The target is a phytanoyl-CoA dioxygenase family protein from Oxalobacteraceae. Its binding site centres on a strand with backbone available for pairing, flanked by hydrophobic side chains and polar groups.

Target sequence: GSGLHWDVSLAQPMPDKFQGLLYLTDCGHRDGAFHCVPGFHRQLADWLQQLPAGANPRETAEKTLVPQAVPGNAGDFVIWHQALPHCATPNYGNKPRIVQYLTYIPDEHSDHEVWI

Starting minibinder, 67 residues long: MLRIELSLPVSEMSDEELERIVRRIAEAFGARRVRAEVDRERNRLVIELLDGNWDLSVVRIPLNLRR

Here is the predicted structure of the unmutated complex.
């Protein structure tokens, strides 16, 4: 399959949370770049409701949804809505894919504040 | 509110570079009220977007962190 997946529960309603990665090396289309289905977060609830009874949504997404590449250069940050199915394609190139993942972290109050 | 934590070599970065990163992320979400904390001991940048557009799908933001 496409490898598209979610790292979170699909229980509805889903809160607006974001995930991200920071490219540490240049990653083109053939270098294992991040892929997702842009805009799908808006369709997810209806899509889940339309699935046949007993169908596995994660398996169905992998078989039927078409990922789009989001390539980047070293130092590029990618942020995506947690409801987007996503994946990295296999790295067919000769250079390593090095990324830093991050997730939304619940607020902990800080005594420090740096104005912008 | 959205809290973003980045592991960056903050101890080696100028305030201008850090401010640019915070601004670019805030602009991606359309946030007007932003709070940032720099932890030079732990090499972390914490950004809190106090408002913004949460209907954002996917966005690529060049941070220009090369050296």
């Amino acid at each position: 399959g496409s490898g598209l997946h979610w790292d979170v529960s699909l229980a509805q309603p889903m809160p607006d949370k974001f995930q991200g990665l920071l490219y540490l090396t240049d990653c083109g289309h053939r270098d294992g770049a991040f892929h997702c289905v842009p805009g799908f977060h808006r369709q997810l609830a209806d899509w889940l409701q339309q699935l046949p009874a007993g169908a596995n949504p994660r398996e169905t997404a992998e078989k039927t949804l078409v990922p789009q590449a989001v390539p980047g250069n070293a130092g590029d940050f990618v942020i995506w809505h947690q409801a987007l199915p996503h994946c990295a394609t296999p790295n067919y190139g000769n250079k390593p894919r090095i990324v830093q993942y991050l997730t939304y972290i619940p607020d902990e109050h800080s005594d420090h504040e740096v104005w912008i | 509110m959205l809290r973003i934590e980045l592991s960056l070599p903050v101890s080696e970065m100028s305030d201008e570079e850090l401010e640019r990163i915070v601004r670019r992320i805030a602009e991606a979400f359309g946030a007007r009220r932003v709070r940032a904390e720099v932890d030079r001991e732990r090499n972390r940048l914490v950004i809190e977007l106090l408002d913004g557009n949460w209907d954002l799908s996917v966005v690529r933001i060049p941070l220009n962190l090369r050296r």

All structures and binding effects here are computed, and only experiments could confirm them.

In the starting model, binder Val59, Ile61 and Leu63 form backbone hydrogen bonds with target Ile79, Phe77 and Gly75, respectively. Each candidate is an edit of the current lead, initially this starting design, and is compared with it.

What does S57A do in the loop before the binder's pairing strand? Predicted affinity is much lower. Ser57 hydrogen-bonds to the backbone of target Gly39, while its own backbone pairs with target His81. Alanine lacks the hydroxyl, and no reliable bound pose emerges, suggesting that this small polar group helps anchor the loop.

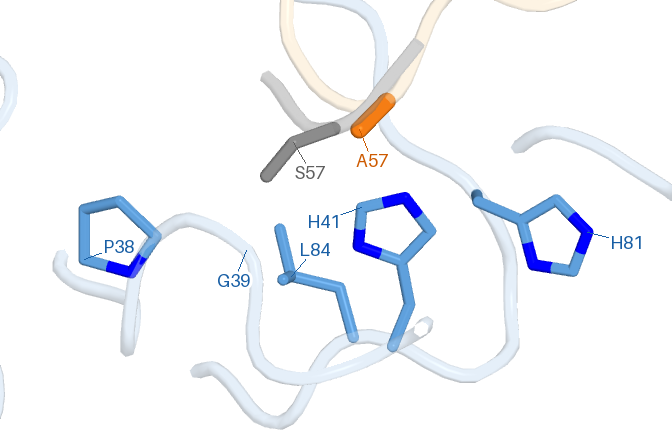
S57A is shown with the old side chain in gray, the new one in orange, and target residues including Gly39 and His81 in blue. These views use one predicted model apiece and draw its polar contacts as dashes; only those that persist from model to model count as bonds in the text.

How does R60F, within the pairing strand, fare? It is predicted to bind far worse. Arg60 rests against target Val78 and forms a salt bridge with target Asp76. With phenylalanine the binder's placement becomes uncertain, plausibly because a neutral ring cannot replace that charge pairing.

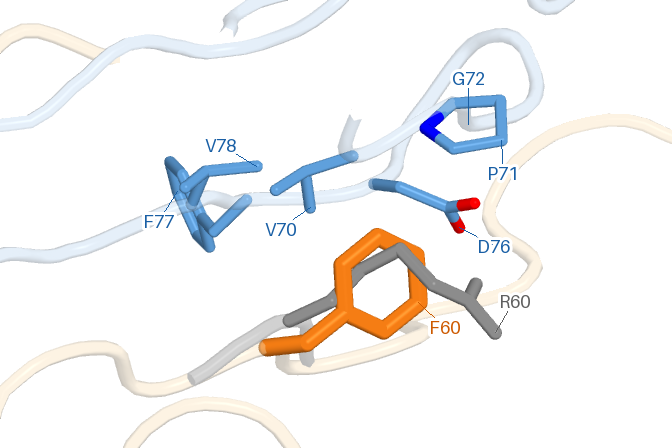
R60F appears beside target Val70, Asp76 and Val78.

What follows from V58A on the same strand? The predicted effect is strongly negative. Val58 nestles among target Cys36, Pro38, Trp80 and Leu84. The alanine candidate has no dependable pose, and its lone methyl group probably leaves this hydrophobic pocket underfilled.

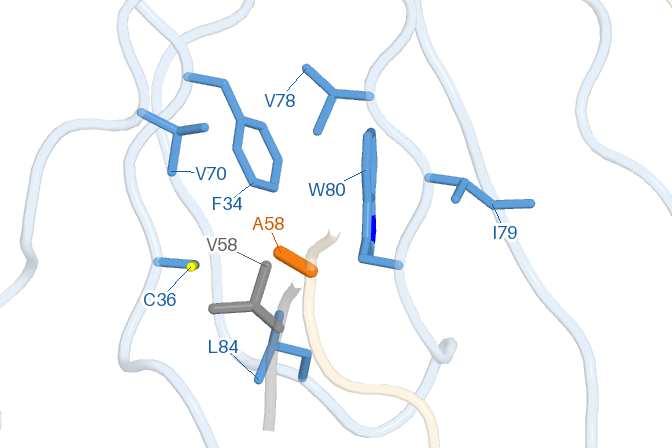
V58A is drawn with target Cys36, Trp80 and Leu84.

What about E12R, a charge reversal in a binder loop? Predicted affinity is higher, and this candidate becomes the current lead. Neither glutamate nor arginine keeps a steady contact with the target, so the contacts do not explain the gain. Longer-range electrostatics is one possibility.

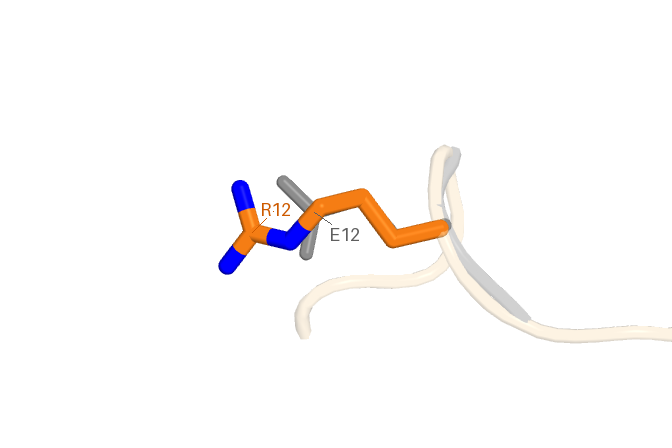
E12R is shown with the old binder laid onto the new pose and no target residue close enough to draw.

How does the pairing strand respond to V58L? The edit is predicted to destabilize the complex greatly. Valine's fit against target Cys36, Pro38, Trp80 and Leu84 gives way to an uncertain pose. Since both smaller alanine and larger leucine do poorly, the pocket seems to select for size and shape.

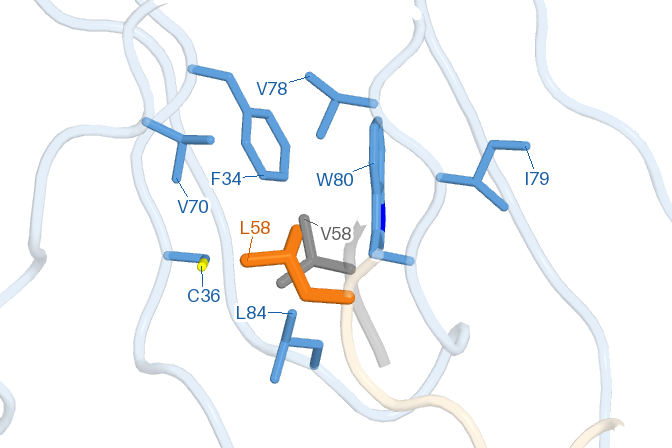
V58L appears with target Cys36, Val78, Trp80 and Leu84.

What happens with V34P in the binder's second strand? Predicted affinity is essentially unchanged, and the current lead keeps valine. Neither residue has a lasting contact with the target, which is consistent with a neutral result.

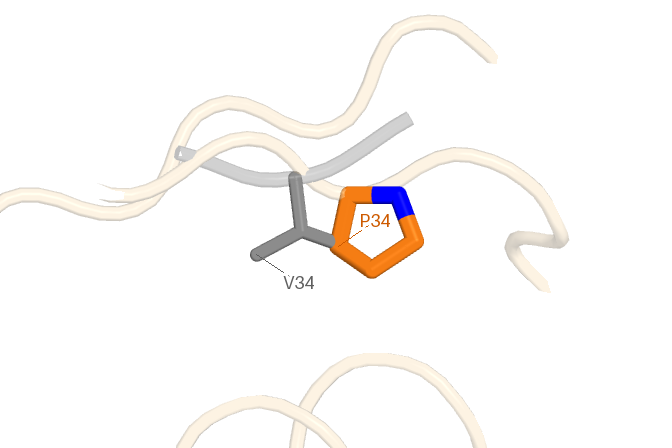
V34P is shown with no target residue near enough to draw.

What is the effect of R60I in the pairing strand? This candidate is predicted to bind much worse. Isoleucine lies against target Val70 and Asp76, but arginine's salt bridge and its contact with target Val78 are gone. Binder Ser57 also loses its hydrogen bond to target Gly39. Together with R60F, this suggests that hydrophobic contact cannot substitute for the charged side chain.

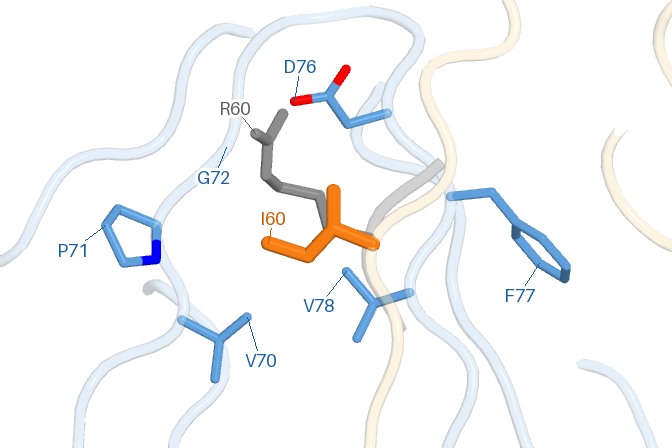
R60I is drawn near target Val70, Asp76 and Val78.

How does M1K, at the binder's amino terminus, affect the complex? The predicted effect is negative. Methionine only grazes target Ile105, and lysine finds no steady partner. Losing that touch may matter, though so faint a contact is a thin explanation.

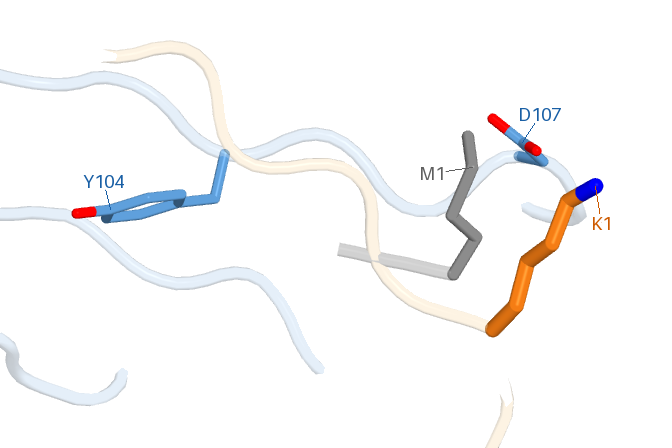
M1K appears alongside target Tyr104 and Asp107.

What comes of L6N in the binder's first strand? Predicted affinity is far lower. Both leucine and asparagine contact target Phe77, but a polar amide is probably a poor partner for that ring and costly to remove from water. New contacts elsewhere, from binder Ser57 to target Leu84 and from binder Arg60 to the backbone of target Pro71, do not compensate.

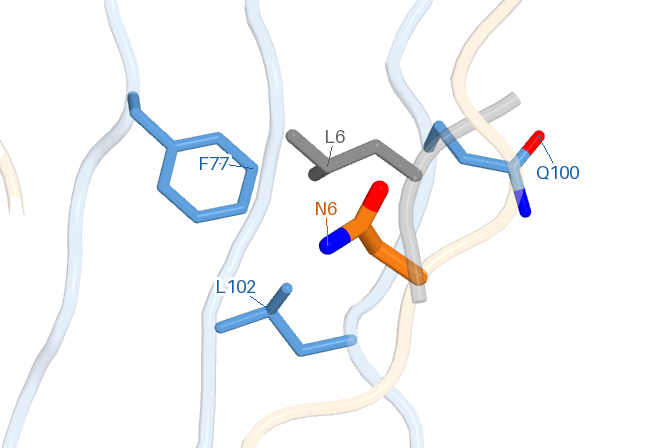
L6N is shown with target Phe77, Gln100 and Leu102.

Where does the loop edit S57V leave the binder? It is predicted to bind far worse, and the model cannot place it with confidence. Like alanine, valine has no hydroxyl to offer the backbone of target Gly39, which supports a role for serine's hydrogen bond.

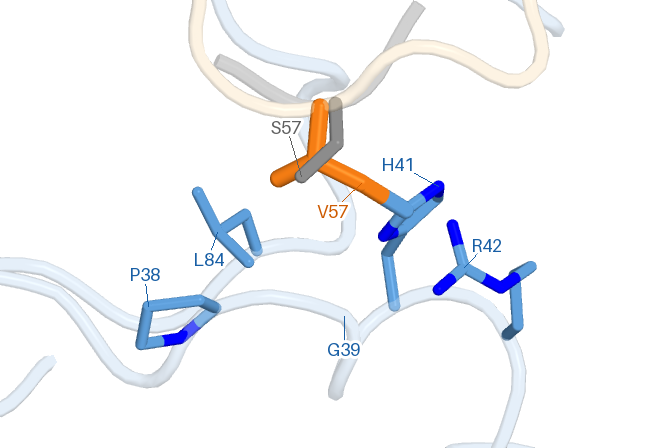
V at position 57 (S57V) appears near target Pro38, Gly39 and His41.

And L56A, next door in that loop? The predicted effect is large and negative. Leu56 leans on target Phe18, whereas the alanine candidate settles into no trustworthy pose. A methyl group may be too small to support this part of the interface.

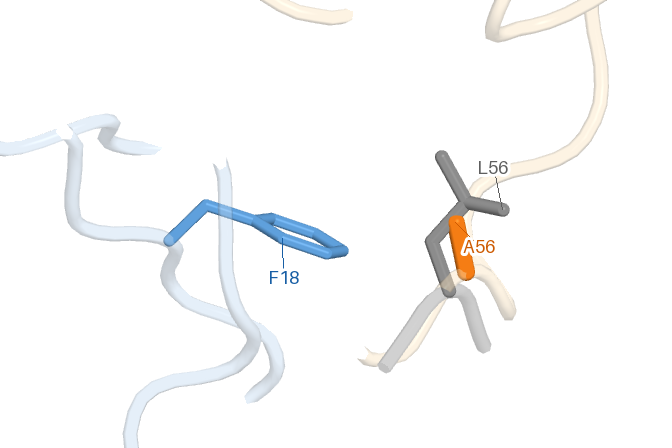
L56A is drawn beside target Phe18.

What does P62N do at the end of the pairing strand? It is predicted to destabilize the complex severely, leaving the bound arrangement uncertain. Pro62 merely brushes target Gly75 and Asp76, so direct contacts hardly account for the loss. Its ring may instead hold the binder's backbone in a shape suited to pairing.

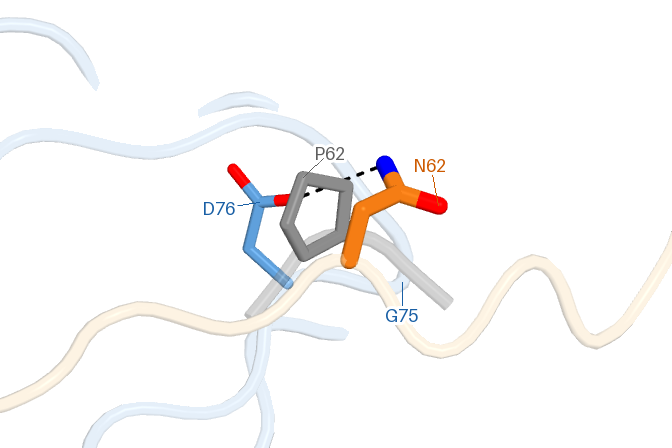
P62N appears with target Gly75 and Asp76.

How does S7P in the binder's first strand compare? It is predicted to bind better and joins E12R in the current lead. Serine's backbone hydrogen bond to target Gln100 is exchanged for proline's packing against target Leu102. The nonpolar contact, perhaps helped by a stiffer backbone, appears to outweigh the lost bond.

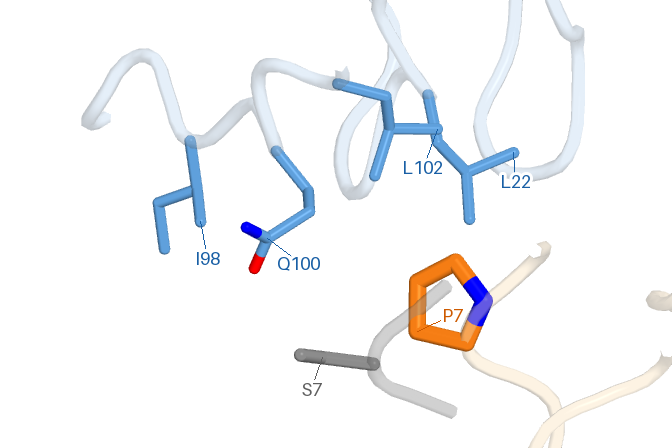
S7P is shown near target Leu22, Gln100 and Leu102.

What results from F29M in the binder's first helix? The predicted effect is positive, so the current lead now carries E12R+S7P+F29M. Methionine contacts target Phe18 and Ile79, just as phenylalanine does, while binder Asp55 loses a side-chain hydrogen bond to target His41. The flexible chain may fit this hydrophobic surface more comfortably, although the contacts alone do not establish why it helps.

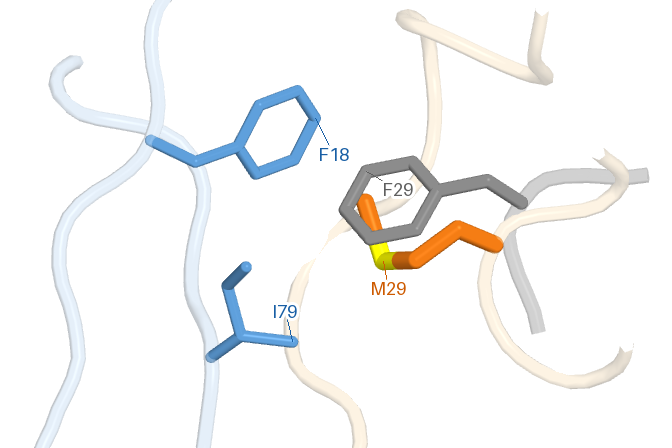
F29M is drawn with target Phe18 and Ile79.

What if S57R puts a long, charged side chain in the binder's loop? Predicted affinity is much lower. Arg57 makes a backbone hydrogen bond to target His41 but loses serine's bonds to target Gly39 and His81. Binder Val59 gains packing against target Ile79, yet binder Asp55 loses its backbone bond to target His41, and binder Val58 parts from target Pro38. Alanine, valine and arginine all point to a position that needs serine's compact hydrogen-bonding group.

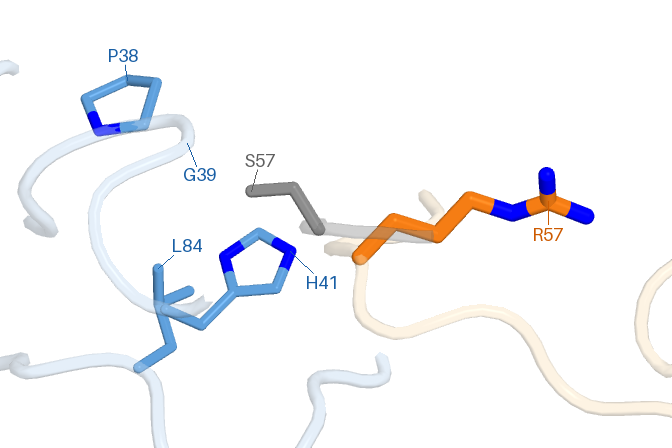
S57R appears beside target Pro38, Gly39, His41 and Leu84.

How does L56T fare in the same loop? It is predicted to bind about equally well, so the current lead stands. Threonine keeps leucine's contact with target Phe18, and binder Asp55 regains its side-chain hydrogen bond to target His41. A smaller, partly polar residue seems sufficient here, even though alanine is not.

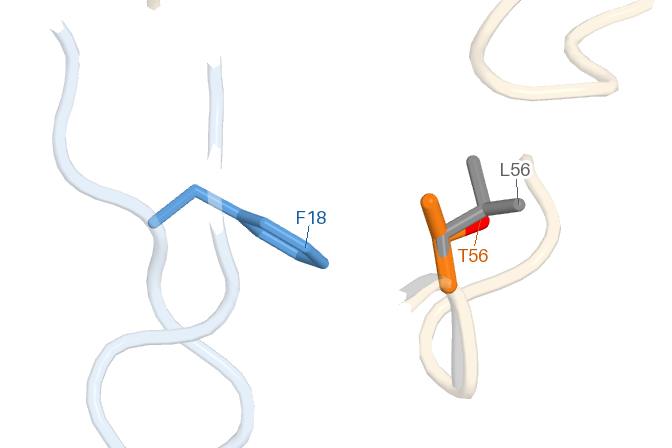
L56T is shown next to target Phe18.

What does L56I do at that position? The predicted effect is roughly neutral, and leucine stays. Isoleucine only skims target Phe18, His41 and His81, while binder Asp55 again recovers its bond to His41. That bond may offset the looser packing, or a branched side chain may support the loop in a way alanine cannot.

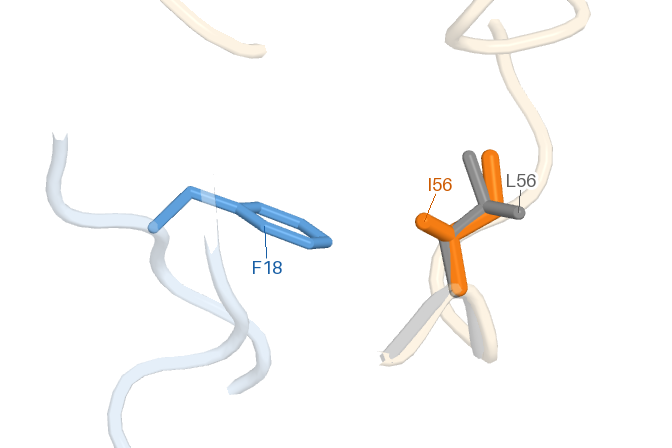
L56I is drawn next to target Phe18.

The best design overall is E12R+S7P+F29M, with a confidently modelled interface and far higher predicted affinity than the start.

Its sequence: MLRIELPLPVSRMSDEELERIVRRIAEAMGARRVRAEVDRERNRLVIELLDGNWDLSVVRIPLNLRR

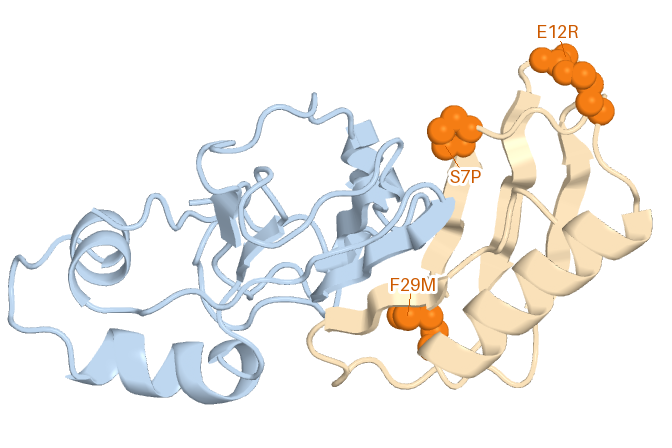
The whole final complex shows the target in pale blue and the binder in pale orange, with the side chains changed by E12R+S7P+F29M as orange spheres.

Against this target, the predictions favor a binder strand that pairs with the backbone from target Gly75 to Ile79, secured by closely matched side chains. Binder position 57 calls for serine to bond with target Gly39, position 58 for valine to fit the pocket by target Trp80, and position 60 for arginine to pair with target Asp76. Proline is worth keeping at binder position 62.

Around that strand, they favor nonpolar contacts: binder Leu6 on target Phe77, binder Pro7 on target Leu102, and binder Met29 on target Phe18 and Ile79. Binder position 56 accepts leucine, threonine or isoleucine, and arginine is preferred to glutamate at 12 despite having no steady contact. The binder changes to avoid, by these predictions, are replacing Ser57, resizing Val58, trading Arg60 for a hydrophobic residue, trimming Leu56 to alanine, and placing asparagine at 6 or 62 or lysine at 1.